Target, putative heat shock protein 15 (HSP15) from Erythrobacteraceae: MNSTSGEEGTMRLDRLLVFLRFARTRSIAKAMILSGRMRLNSTRITKISCEVGVGDVLTLAYRGEICVARIEKLPDRRLSPSEAERAWSRMA

Starting minibinder, 89 residues: MKDLLKEFERILKELQAEYYNNTTKALSGFLKDLKKLNKKRENGEKLSKDDKEDLQQFYDIVKGMLENDEKYKEIYEVMKKIVKIFMAQ

Predicted structure:
Amino acid sequence: MNSTSGEEGTMRLDRLLVFLRFARTRSIAKAMILSGRMRLNSTRITKISCEVGVGDVLTLAYRGEICVARIEKLPDRRLSPSEAERAWSRMA
Amino acid sequence: MKDLLKEFERILKELQAEYYNNTTKALSGFLKDLKKLNKKRENGEKLSKDDKEDLQQFYDIVKGMLENDEKYKEIYEVMKKIVKIFMAQ
Repeated sequence: MNSTSGEEGTMRLDRLLVFLRFARTRSIAKAMILSGRMRLNSTRITKISCEVGVGDVLTLAYRGEICVARIEKLPDRRLSPSEAERAWSRMA
Repeated sequence: MKDLLKEFERILKELQAEYYNNTTKALSGFLKDLKKLNKKRENGEKLSKDDKEDLQQFYDIVKGMLENDEKYKEIYEVMKKIVKIFMAQ
């Protein structure tokens, strides 16, 4: 299936959530977005068509805590745990 | 399990006939994943640790969308029963 590798600008948020290991499947990632509990650059997001780029800041519930994550790179595949940790940085 | 999934689907169809919103979209996705897990079960496969973690994550998200809303009370009760059965495996 097509990769998002090599795209500058943006990728689908639901795919990014999977590739960075916030969700294991696209179905779960879509539910996270649909829940209305995520923010992108301080704006609440609810549409599964949402896209994200490098430098964007996600606010999401992760492992029982609020996580504020700046996206450092757009992955082209599901990353290992250690690779995923390097693809975003916790802000607060 | 099959009877509970049919009940979930019946209630979801009734909700979808009245409401087109993010909650019913999420429930639809959840039902699809529940059906996949049940096929594994029917084929004699055990649910992996990952399967259970995914189920718990999805359930927690959907539960948060349903709580304190009377129109989802019935489907929430069915959903709880389904998840309990899968987690006991």

The site comprised helical target residues S27, I28, A31, M32, L34 and S35, together with loop residues F22, A23, R24, T25, R37 and T46. All structures and outcomes described here were computed, and none was measured.

From the binder's second helix, N22 and K25 rested against target L34, and N22 hydrogen-bonded to the target T46 backbone. In its third helix, D50 and D54 met target R24, Q57 hydrogen-bonded to the target F22 backbone, and F58, I61 and M65 covered the largely nonpolar stretch from target S27 to S35. Changes are always to the binder, and each mutant was built on and compared with the current lead, initially the starting design.

L31Y+Q56E ranked higher and became the current lead. Neither position, in the second and third helix respectively, touched the target consistently before or after, and a backbone hydrogen bond from binder G64 to target R37 disappeared. The contacts did not explain the gain.

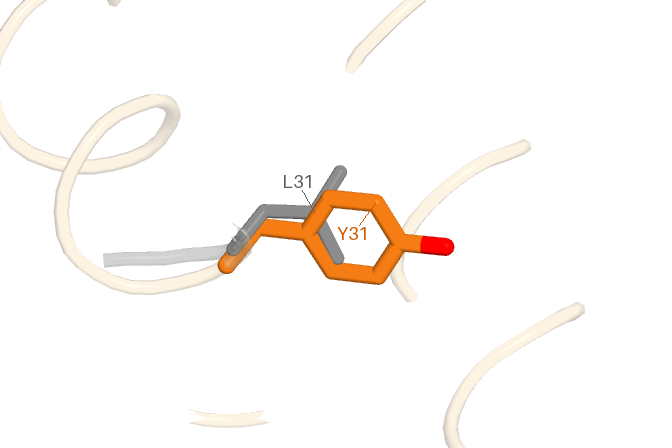
L31Y, with no target residue near enough to draw; close-ups show the old side chain in gray, the new one in orange and target residues in blue. Throughout, dashed lines are the polar contacts of just the one model drawn; the description keeps to bonds found in a majority of the models.

D54N+G64P ranked about level with the current lead and was not kept. N54 traded a salt bridge to target R24 for a hydrogen bond and lost contact with target I28, while P64 leaned on target R37, which glycine had only grazed. Binder E53 and Q57 engaged R24 as D50 withdrew, so gains and losses may have cancelled.

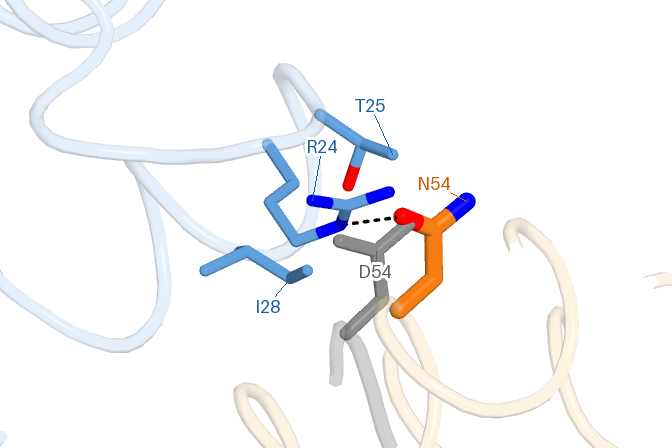
D54N beside target R24, T25 and I28.

A26Q+E67P came out far behind in the prediction. Binder A26, in the second helix, had brushed target L34, and loop residue E67 had made no lasting contact. The mutant could not be placed reliably on the target, so crowding by glutamine and backbone restriction by proline both remained conjectures.

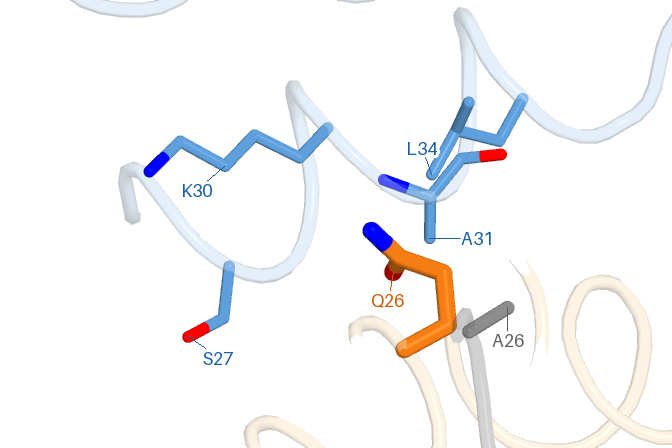
A26Q with target S27, K30, A31 and L34.

A26S+F58A was predicted to diminish binding sharply, and no dependable complex emerged. Binder F58 had lain across target S27, I28 and A31, a surface that alanine is too small to cover. Loss of the ring was a plausible cause, although the polar serine at position 26 may have contributed.

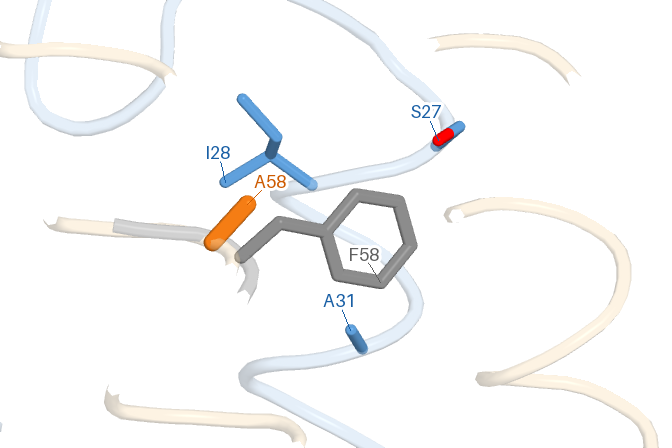
F58A facing target S27, I28 and A31.

D50P+M65Q ranked much lower. P50 still touched target R24 but could not form the aspartate's salt bridge, and binder D51 paired with the arginine instead. Q65 retained target S35 but lost L34. Proline may have strained the third helix, or glutamine may have suited this partly nonpolar patch less well than methionine.

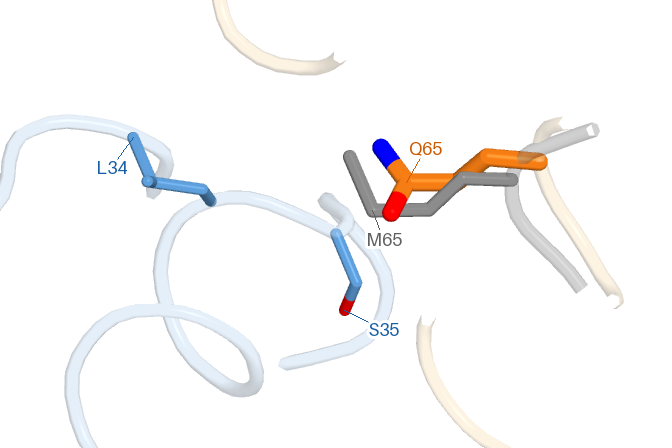
M65Q near target L34 and S35.

D54E+G64A was predicted to destabilize the complex greatly. Although still acidic, the longer E54 lost the salt bridge to target R24 and exchanged contact with target I28 for T25. Binder D50 also left R24. A new backbone hydrogen bond from A64 to target R37 did not compensate, suggesting that the geometry around R24 mattered more.

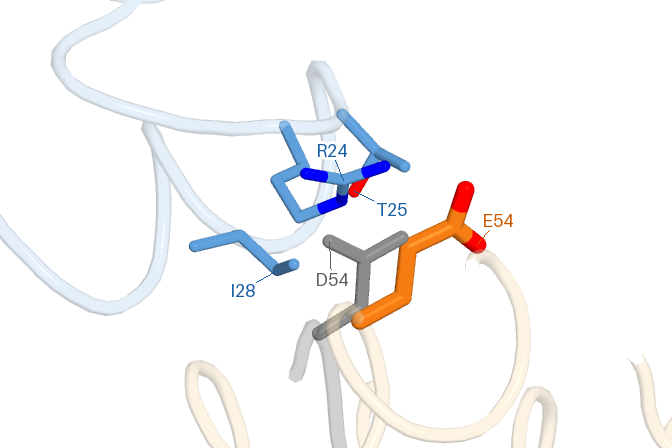
D54E with target R24, T25 and I28.

D33M+G64P came out ahead in the prediction and became the current lead. In the second helix, D33 had only skimmed target T25 and S27, whereas M33 reached target I28, a fitting hydrophobic partner. P64 again rested on target R37, and binder M65 lost target L34. Since G64P had brought no net gain alongside D54N, methionine may have helped, but neither change was tested alone.

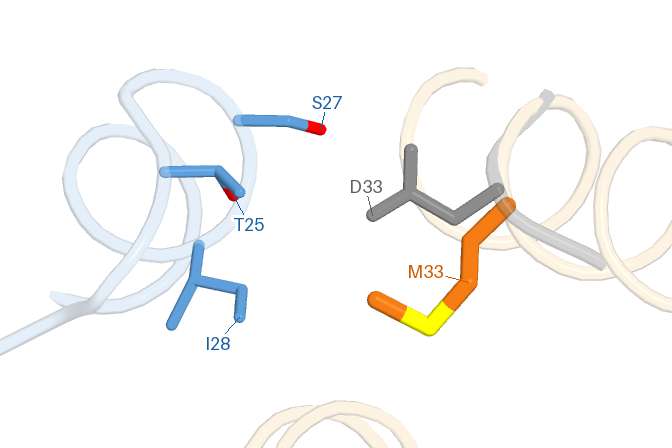
D33M next to target T25, S27 and I28.

M33S+Q57W ranked far worse. S33 no longer reached target I28. W57 gave up the glutamine's contact with I28 and its hydrogen bond to the target F22 backbone, settling instead against target M32, A61 and Y62. The new ring contacts apparently could not replace what the two original side chains had supplied.

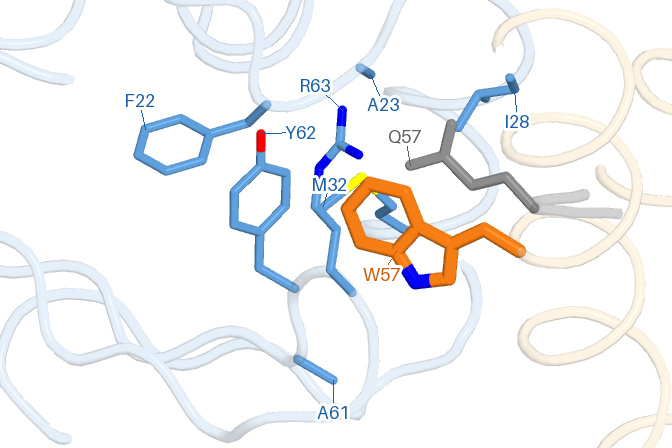
Q57W among target F22, A23, I28, M32, A61, Y62 and R63.

M33Y+D54E was predicted to diminish binding substantially. Unlike the flexible methionine, Y33 found no stable target contact. E54 touched target R24, T25 and I28 but again formed no salt bridge, and binder E53 paired with R24 as D50 moved away. This repeat suggested a poor fit for glutamate at position 54, though it was never isolated.

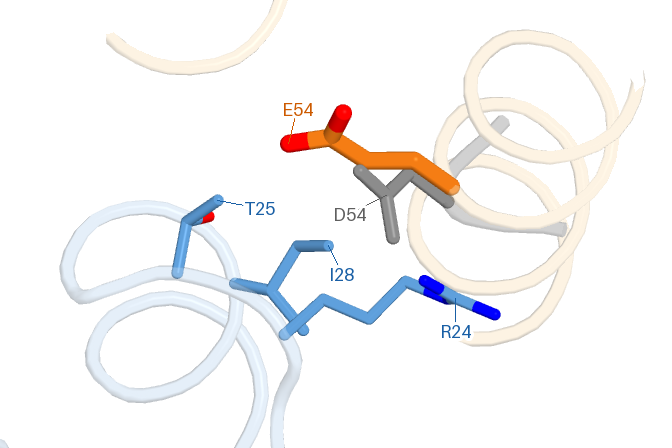
D54E alongside target R24, T25 and I28.

D60N+I61E fell far behind in the prediction. N60 gained a backbone hydrogen bond to target R37, which D60 had scarcely reached. E61 replaced the isoleucine's backbone hydrogen bond to R37 with a salt bridge, but stayed against target A31 and M32, where a partly buried charge was probably costly. Binder N22 also lost its hydrogen bond to target T46.

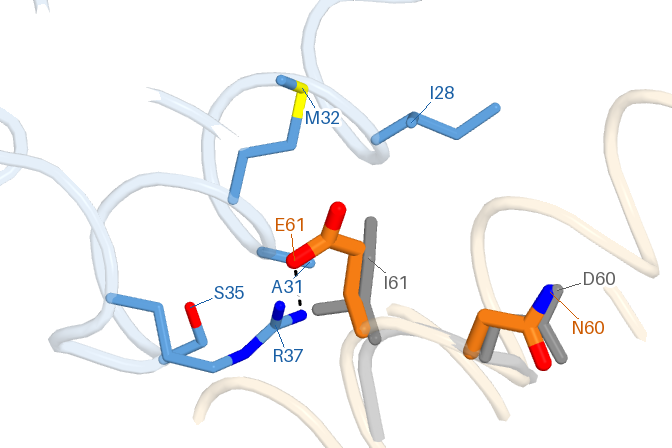
I61E and D60N with target I28, A31, M32, S35 and R37.

D54R+I61F ranked much lower, and its position on the target was uncertain. Arginine put a positive charge where aspartate had paired with target R24, and phenylalanine added bulk where isoleucine had fitted against target A31 and M32. Repulsion, crowding or both could have been responsible.

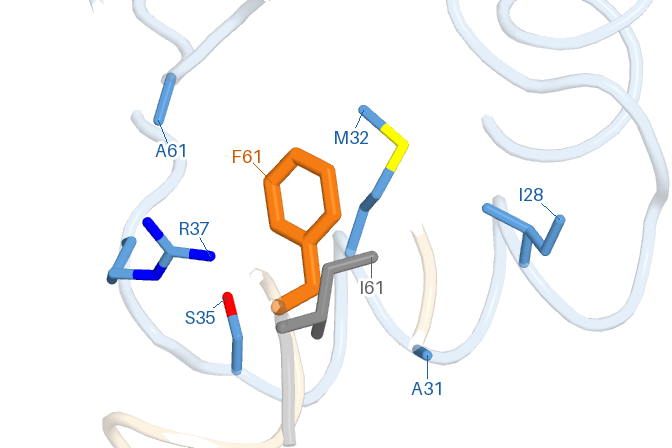
I61F amid target I28, A31, M32, S35, R37 and A61.

A26F+I61W was predicted to destabilize the complex severely. Binder A26 had by now been lying against target L34, and I61 against target A31 and M32. No trustworthy arrangement was obtained, but large rings at these close-fitting positions might have held the helices away from the target.

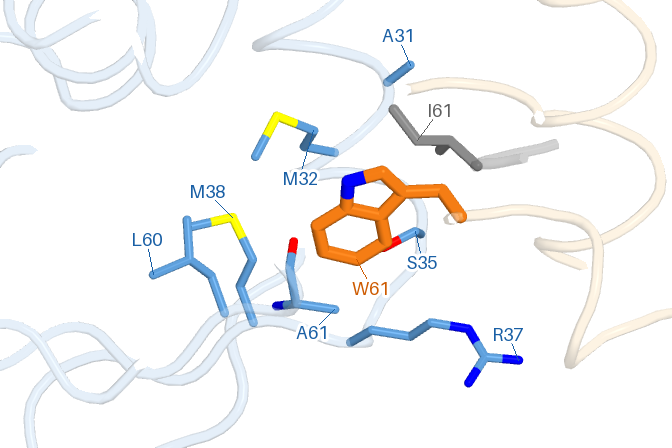
I61W with target A31, M32, S35, R37, M38, L60 and A61.

D50N+D60T left the ranking essentially unchanged and was not carried forward. N50 stayed against target R24 and hydrogen-bonded to it, while binder E53 supplied a salt bridge. T60, like the aspartate, only grazed target R37. Neither acidic side chain appeared essential.

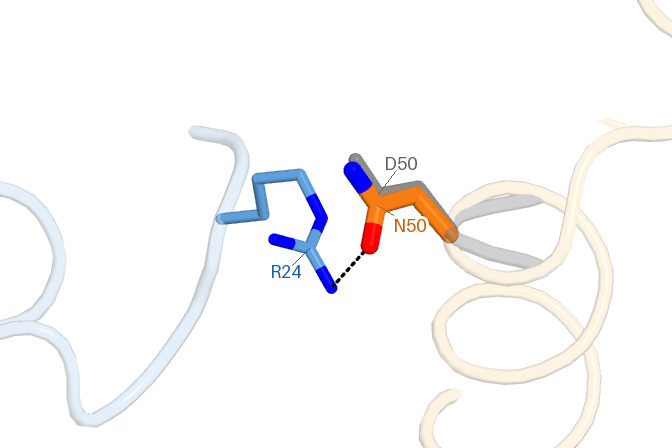
D50N beside target R24.

D54N+I61M ranked far worse. N54 again hydrogen-bonded to target R24 in place of the salt bridge, with binder E53 and Q57 joining in as D50 lost contact. M61 kept target A31 and M32 but lost the backbone hydrogen bond to target R37. Because D54N had been tolerated earlier, the longer, unbranched methionine was the likelier liability.

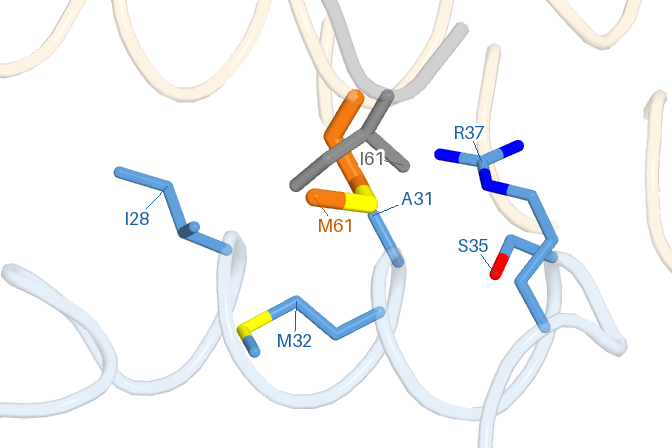
I61M near target I28, A31, M32, S35 and R37.

F58Q+M65A came out well behind in the prediction, with no reliable placement of the binder. The changes removed the ring covering target S27, I28 and A31 and shortened the side chain touching target S35. As with F58A, loss of hydrophobic cover was a likely cause, although the second change prevented a firm assignment.

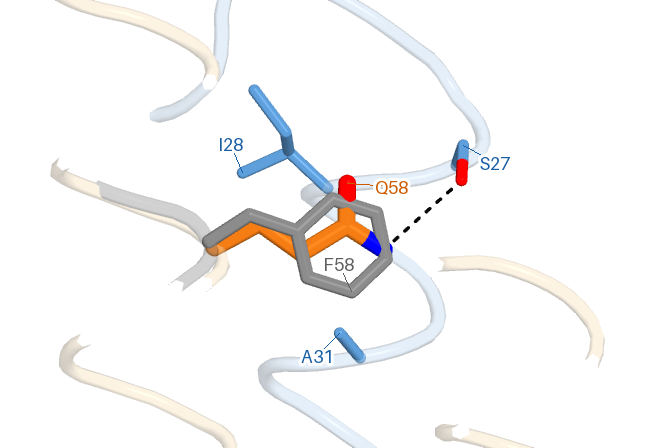
F58Q opposite target S27, I28 and A31.

D54N+I61V was predicted to boost binding and became the current lead. N54 hydrogen-bonded to target R24, and binder E53 formed a salt bridge with it as D50 lay less closely against it. V61 retained target A31 and M32 without the backbone hydrogen bond to R37, and binder A26 newly met target A31. This mutant differed from D54N+I61M only at position 61, so valine was clearly favored over methionine, perhaps because its compact shape let the helices sit closer.

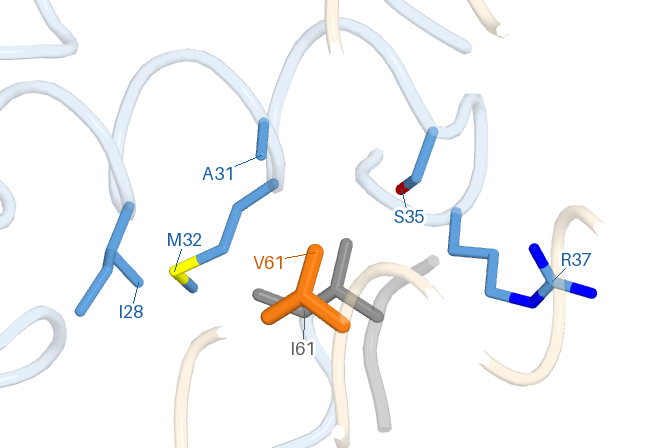
I61V with target I28, A31, M32, S35 and R37.

This last lead was the best design overall and ranked far higher than the start, with a confidently predicted interface. It carried L31Y+D33M+D54N+Q56E+I61V+G64P.

Final sequence: MKDLLKEFERILKELQAEYYNNTTKALSGFYKMLKKLNKKRENGEKLSKDDKENLEQFYDVVKPMLENDEKYKEIYEVMKKIVKIFMAQ

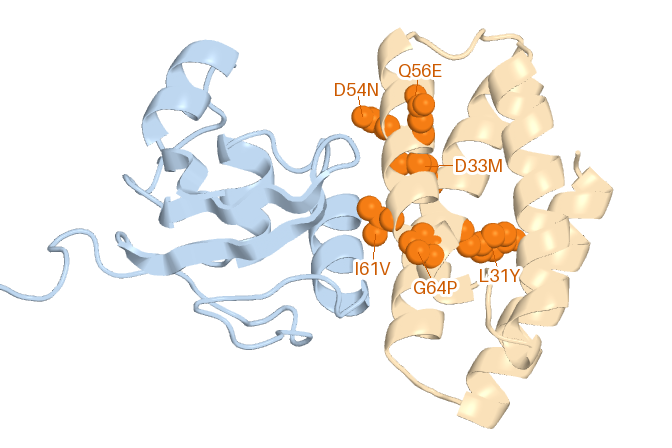
The final complex, with the target in pale blue, the binder in pale orange and side chains that differ from the start as orange spheres.

Taken together, the predictions favored a close hydrophobic fit over target I28, A31 and M32, provided by aromatic F58 and compact, branched V61, with small A26 nearby. Binder M65 met target S35 and P64 met target R37, while N22 and K25 flanked target L34 and N22 hydrogen-bonded to the T46 backbone. Methionine at binder position 33 accompanied a gain, although its contact with target I28 was not evident in the final complex.

Target R24 was best served by a polar cluster, with salt bridges from binder D50 and E53 and a hydrogen bond from the short N54. Binder Q57 added hydrogen bonds to the target backbone at F22 and R24. Bearing in mind that changes came in pairs, the predictions argued against long, aromatic or charged side chains at binder position 61, glutamate or arginine at 54, proline at 50, and replacement of A26, M33, Q57, F58 or M65 with the residues tried.